The target is human mitochondrial genome maintenance exonuclease 1 (MGME1, UniProt Q9BQP7).

Target sequence: VPQNWFPIFNPERSDKPNASDPSVPLKIPLQRNVIPSVTRVLQQTMTKQQVFLLERWKQRMILELGEDGFKEYTSNVFLQGKRFHEALESILSPQETLKERDENLLKSGYIESVQHILKDVSGVRALESAVQHETLNYIGLLDCVAEYQGKLCVIDWKTSEKPKPFIQSTFDNPLQVVAYMGAMNHDTNYSFQVQCGLIVVAYKDGSPAHPHFMDAELCSQYWTKWLLRLEEYTEKKKNQ

Starting minibinder sequence: SPERLEEIIRKLEEAVKLFEEGKISEALDILWEVLEELLELIEETGDPELYEILLRVMDALDLIDYGRPEEAIRILEEAIRRLEELIE

Computed backbone of the complex, before any changes:
């Protein structure tokens, strides 16, 4: 149980966005500052099993590909992920529809993989938008806030080489989602709150993506785990 | 410690039962706990047999994600037998 508990939801905020929603999704710029990002906190507080799995994976890849081959492989994976997020932002933005001429950005198995998910996504409220938790002092850059099957969600898009049909296989992704959600719900740049989350894992071969829906109760459970990771991070920095 | 090995065995048996009942989410939660406990024991003891058992549990986790639960169950049952032999 975290010593400095804080609620994920804001009771003074509506979970129903204003009827006069803007025609353009929010895109709050990320500002560099001294407070840690969600991904920084998670990277610095990896569990022993996460470290073991990562190091074993690196060792096996280097044995298979060589050090230079591994560096090229990881650069390609990063580039593919970046292009995937750029494509999704373009697809989900009303203004970006005029840029449909970049067909290479839209041609990927990952985009094919998420087509059945995108049919259920509507009411986009934010894309690639910064969040800050003013009390807990952390920042993030969320991928998307939109309705999924009629429920307003913080949506996080991921690529994966392996199938992830169960949320347990997505490691820290649920913590990332709830950290963004908790920050957004208490960020003065946003006038509404979100109580549900969605992780979408997409595949290079175009196989149907796996959605992992997180209702408010599940989000609250993961929020407690996020607070523990943030506490661990803060404690490590005090001892440095 | 025989007590910690016995607890790992009980968790693996519970996970197998949950997989057989189709309760995949609960079983996966238990397997991740087993991984953590095995890593702690390996760090403390350096026992190569525990390391081999860890790798088999990781194989089972992969098989579940690939939709091959019957193979995963057989691997976990093998892991249980190997742990029981360590207690003797």

Every structure and outcome here is a computational prediction, and none is a laboratory measurement.

The first round tries Ile24Pro + Ser25Glu, and computed binding is about the same. Both positions lie in the binder's second helix. Proline keeps isoleucine's contact with the target's Phe166, while glutamate gives up serine's hydrogen bonding to the target's Gln168 and rests against that residue and Phe166 instead. The new packing may offset the lost bonding. The starting design remains the parent sequence, the one on which the next substitutions are made.

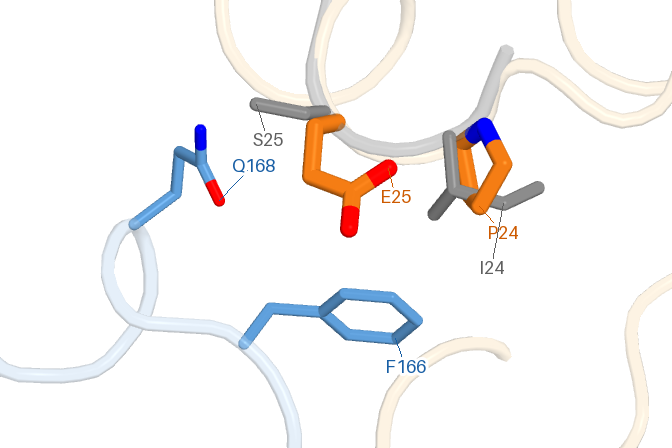
Ile24Pro + Ser25Glu, with old side chains in gray, new ones in orange, and the target's Phe166 and Gln168 in blue. Each close-up shows one of several predicted models, with close polar atoms joined by dashes; the text follows the consensus of the predictions, so the two can differ.

Ser25Glu + Leu39Ile + Glu52Leu is predicted to be slightly unfavorable. Glu25 makes the same trade as before, Ile39 keeps leucine's contacts with the target's Gln49 and Phe52, and the binder's Leu35 now reaches the target's Leu53. Binder position 52 has no stable contact with the target as either glutamate or leucine. The contacts don't explain the small decline, and the substitutions are dropped.

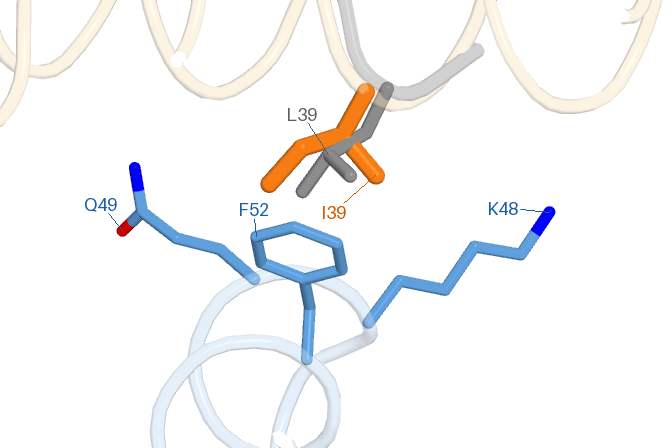
Leu39Ile beside the target's Lys48, Gln49 and Phe52.

With Ser25Glu + Glu36Ala installed, the design is expected to bind about as well as the parent sequence. Glu25 touches the target's Gln168 without serine's hydrogen bonds. Farther along the second helix, Ala36 sits against the target's Gln49, which glutamate only grazed. A long acidic side chain seems dispensable at position 36, but the parent sequence stays.

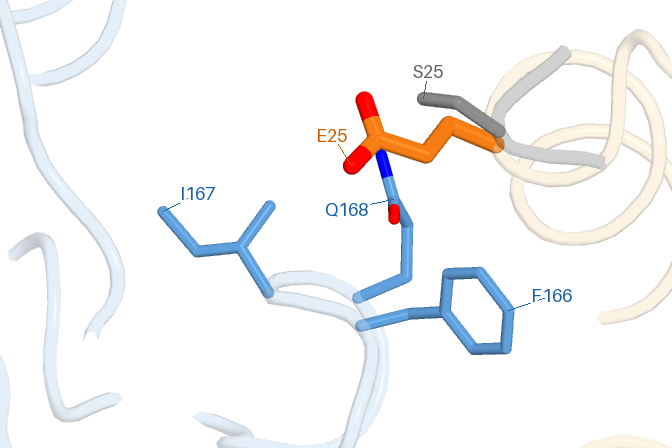
Ser25Glu with the target's Phe166, Ile167 and Gln168.

Modelled engagement of the target by the Ser25Gln variant wanes slightly. Glutamine lies against the target's Gln168, as the binder's Asp29 now does too, but serine's hydrogen bonds are gone. Although an amide can form such bonds, this longer side chain may put it in the wrong place. Serine is kept.

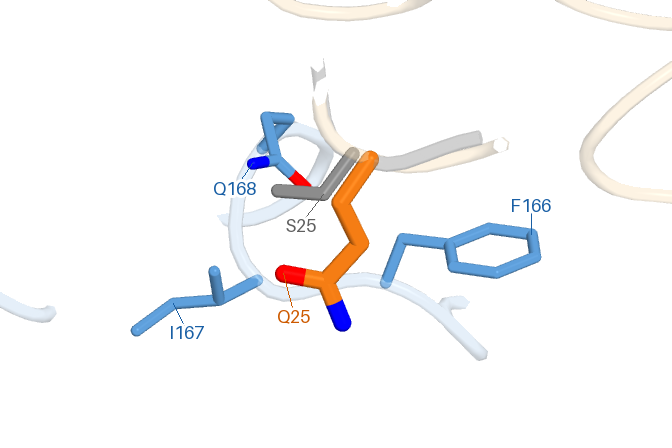
Ser25Gln with the target's Phe166, Ile167 and Gln168.

Under Leu61Trp, interaction with the target is predicted to be favored. Leucine at this third-helix position made no lasting contact, whereas tryptophan leans on the target's Gln168 and hydrogen bonds to its Ser169. The large indole ring probably spans a gap that leucine could not, and it brings an NH group that can donate a hydrogen bond. Elsewhere, the binder's Trp32, Glu36 and Leu39 gain contacts with the target's Gln50, Gln49 and Lys48, respectively, suggesting that the second helix also settles closer. This variant becomes the parent sequence.

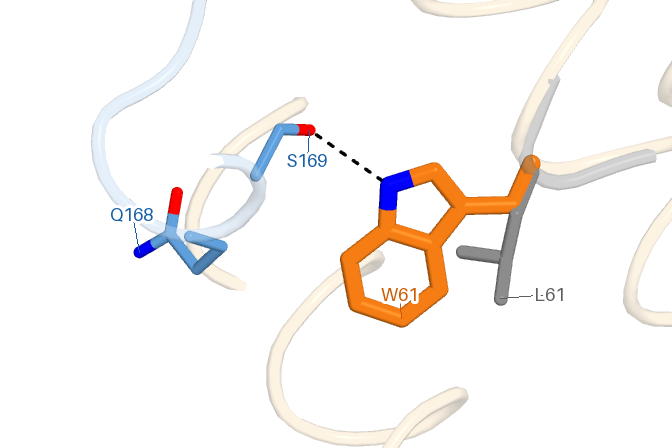
Leu61Trp beside the target's Gln168 and Ser169.

As for Ser25Glu + Trp61Leu + Asp62Glu, predicted binding suffers. Glu62 forms a salt bridge with the target's Lys162, which aspartate scarcely reached, and Glu25 again swaps hydrogen bonds for packing. Leu61 loses touch with the target's Gln168 and Ser169, and the second-helix contacts that arrived with tryptophan disappear. Given the previous round, removing tryptophan is the likeliest cause, and the salt bridge apparently cannot compensate. The parent sequence is retained.

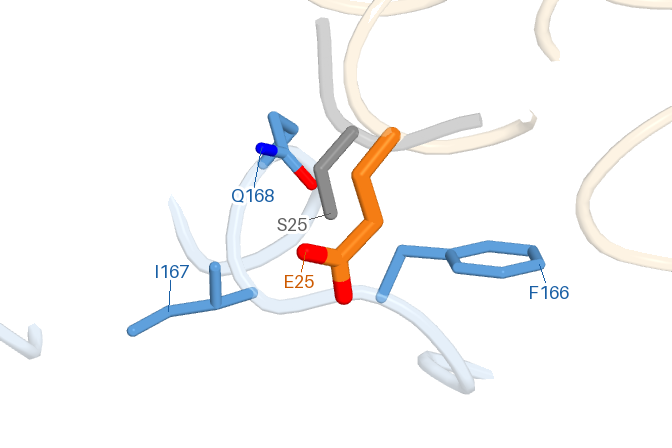
Ser25Glu near the target's Phe166, Ile167 and Gln168.

The computed result for Leu55Ile + Met58Val is tighter binding. In the third helix, Leu55 touched the target's Arg56, and isoleucine reaches its Phe52 as well. Met58 lay across the target's Phe52 and Leu53, while the shorter valine meets only Leu53. The target's Arg56 also gains a salt bridge with the binder's Asp59 and loses a hydrogen bond with the binder's Tyr51.

Isoleucine and valine branch close to the backbone and have few conformations available, which may suit this hydrophobic face of the target's helix. The round cannot divide the credit between them, and both enter the parent sequence.

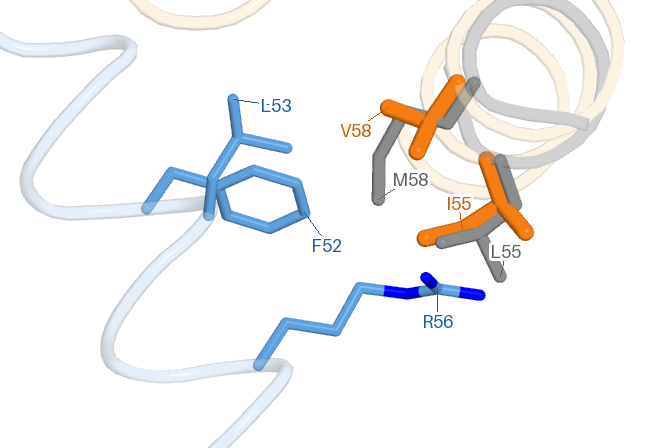
Leu55Ile + Met58Val with the target's Phe52, Leu53 and Arg56.

Leu54Asp is modelled as strongly unfavorable. Leucine sat against the ring of the target's Phe52, and aspartate leaves it to hydrogen bond with the target's Gln49. Although the binder's Leu35 gains contact with Gln49, its Glu36 loses that contact, and its Trp32 loses both a backbone hydrogen bond to Gln49 and contact with the target's Leu53. A charge in a hydrophobic patch is costly because it must shed water, and this one seems to disturb its neighbors too. Leu54 stays.

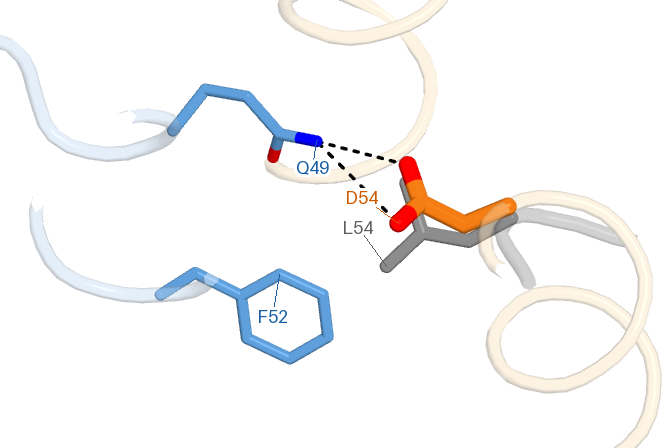
Leu54Asp beside the target's Gln49 and Phe52.

With Ser25Glu + Leu35Met + Tyr66Glu in place, the prediction is a roughly equivalent binder. Leu35 only brushed the target's Gln49, while the longer, flexible methionine settles against both Gln49 and Leu53. Glu66 largely gives up tyrosine's contact with the target's Pro163, and Glu25 replaces hydrogen bonding with packing against the target's Phe166 and Gln168. Gains and losses may cancel, and nothing is carried forward.

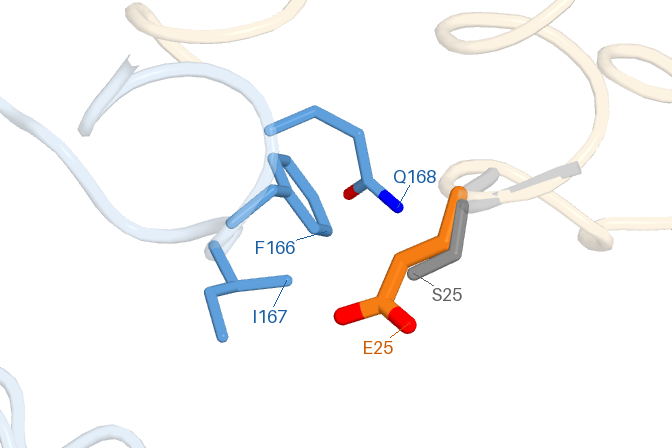
Ser25Glu alongside the target's Phe166, Ile167 and Gln168.

For Ser25Glu alone, predicted engagement of the target persists essentially unchanged. Glutamate again lies against the target's Phe166 and Gln168, so serine's hydrogen bonds appear replaceable. Elsewhere, the binder's Leu35 meets the target's Gln49, and the salt bridge from the binder's Asp59 to the target's Arg56 is lost. That hints that the bridge was not the main benefit of Leu55Ile + Met58Val. The parent sequence stands.

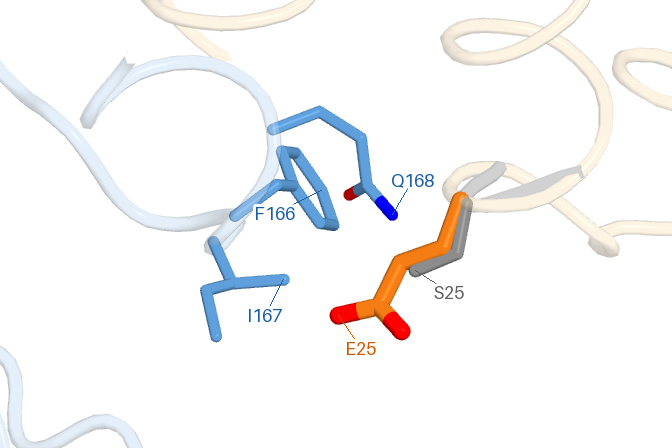
Ser25Glu and the target's Phe166, Ile167 and Gln168.

Under Ser25Glu + Leu39Ile, the interaction is expected to be largely unaffected. Isoleucine touches the same target residues as leucine, namely Lys48, Gln49 and Phe52, and the other contact changes match those of Ser25Glu alone. Position 39 seems to accept either shape of hydrophobic side chain. The pair is not adopted.

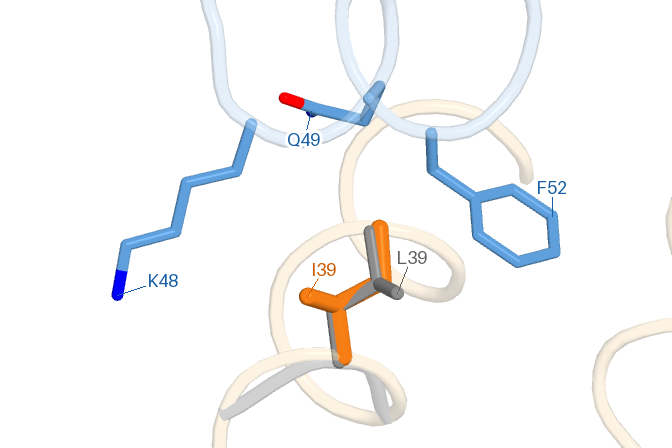
Leu39Ile with the target's Lys48, Gln49 and Phe52.

In the case of Ser25Glu + Leu35Met + Leu39Ile + Tyr66Glu, predicted binding improves slightly. Met35 reaches the target's Gln49 and Leu53 where leucine made only glancing contact, and Ile39 preserves the contacts with the target's Lys48, Gln49 and Phe52. Glu25 exchanges hydrogen bonds for packing on the target's Phe166 and Gln168, and Glu66 mostly lets go of its Pro163.

Each substitution has already appeared in a neutral round on this parent sequence. Positions 35 and 39 are one helical turn apart, so methionine and isoleucine may fit a little better together, though the contacts don't establish this. All four join the parent sequence.

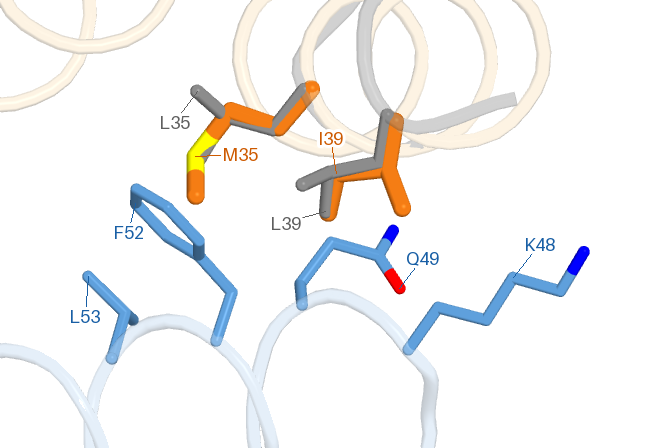
Leu35Met + Leu39Ile with the target's Lys48, Gln49, Phe52 and Leu53.

Computed binding for Glu52Leu + Ile55Leu is slightly weaker. Leu55 touches the target's Phe52 and Arg56 just as isoleucine did, and binder position 52 still has no steady partner, so the contacts offer no clear explanation. Isoleucine may fit more snugly, or leucine may be poorly suited to position 52, where it also accompanied a slight decline earlier. Neither substitution is kept.

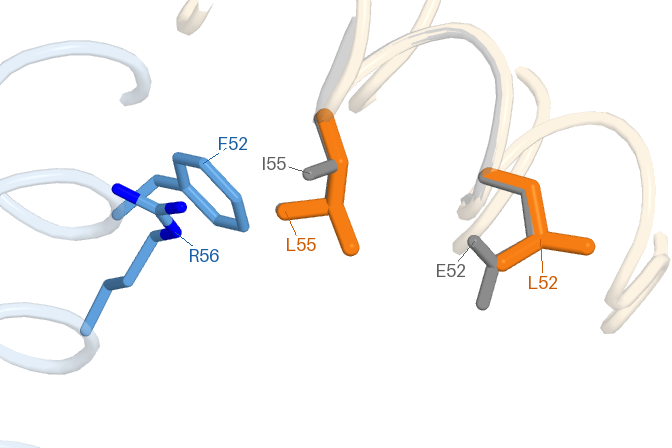
Glu52Leu + Ile55Leu with the target's Phe52 and Arg56.

Glu52Leu + Ile55Leu + Val58Ile is predicted to be highly unfavorable. In the parent sequence, Ile55 meets the target's Phe52 and Arg56, and Val58 meets its Leu53. The variant cannot be placed on the target with confidence, so its contacts cannot be interpreted. Only Val58Ile separates it from the previous round, suggesting that isoleucine is poorly tolerated there alongside these two leucines. Size alone is an unlikely reason, since methionine once occupied the position. The variant is discarded.

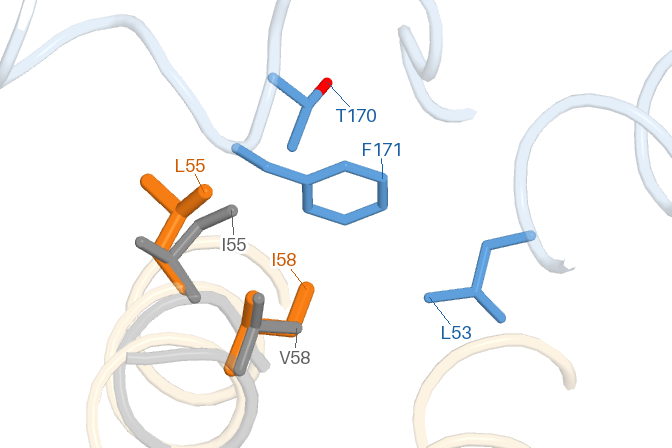
Ile55Leu + Val58Ile, with the old binder laid onto the new pose and the target's Leu53, Thr170 and Phe171 drawn.

With Leu54Ile + Val58Ile installed, the design is expected to be about equivalent to the parent sequence. Ile54 keeps leucine's contact with the target's Phe52. Ile58 retains valine's contact with the target's Leu53 and adds Phe52, while the binder's Ile55 loses its hold on that ring. The hydrophobic packing seems simply to be redistributed, so the effect of Val58Ile appears to depend on its neighbors. The parent sequence is unchanged.

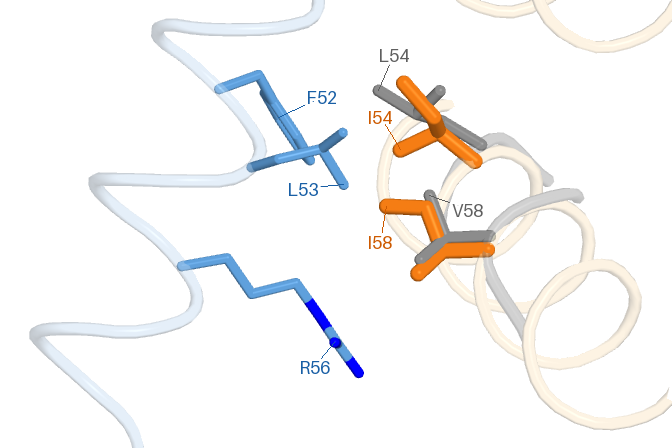
Leu54Ile + Val58Ile with the target's Phe52, Leu53 and Arg56.

The best design overall carries Ser25Glu + Leu35Met + Leu39Ile + Leu55Ile + Met58Val + Leu61Trp + Tyr66Glu. It is predicted to bind far better than the starting design, and its interface is modelled with confidence.

Final sequence: SPERLEEIIRKLEEAVKLFEEGKIEEALDILWEVMEELIELIEETGDPELYEILIRVVDAWDLIDEGRPEEAIRILEEAIRRLEELIE

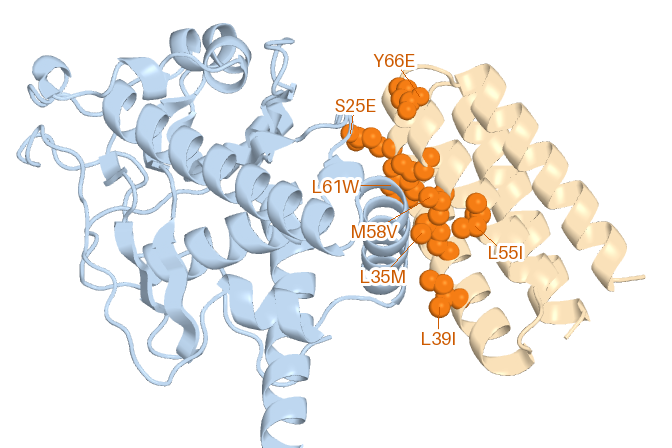
The final complex, with the target in pale blue, the binder in pale orange, and side chains that differ from the start as orange spheres.

The predictions favor a binder that covers two areas of this target. Around the target's Phe52 and Leu53, they favor hydrophobic side chains: leucine or isoleucine at binder position 54, Ile55 paired with Val58, and, more tentatively, Met35 with Ile39. The binder's Trp32 and Tyr51 add aromatic packing, and its Glu40 and Glu43 form salt bridges with the target's Lys48, though none of these was varied.

Around the target's Phe166, Gln168 and Ser169, the clearest preference is for tryptophan at binder position 61, which offers both reach and a hydrogen bond. The binder's Ile24, Leu28 and Ile64 cover Phe166, while its Asp29 and Asp65 hydrogen bond to Gln168 and Ser169, respectively. Binder position 25 accepts serine or glutamate, with glutamine slightly less favored.

The predictions argue against putting aspartate at position 54, returning Trp61 to leucine, or combining Leu52, Leu55 and Ile58 in the binder. They favor preserving close hydrophobic and aromatic packing, even when giving it up comes with a new hydrogen bond or salt bridge.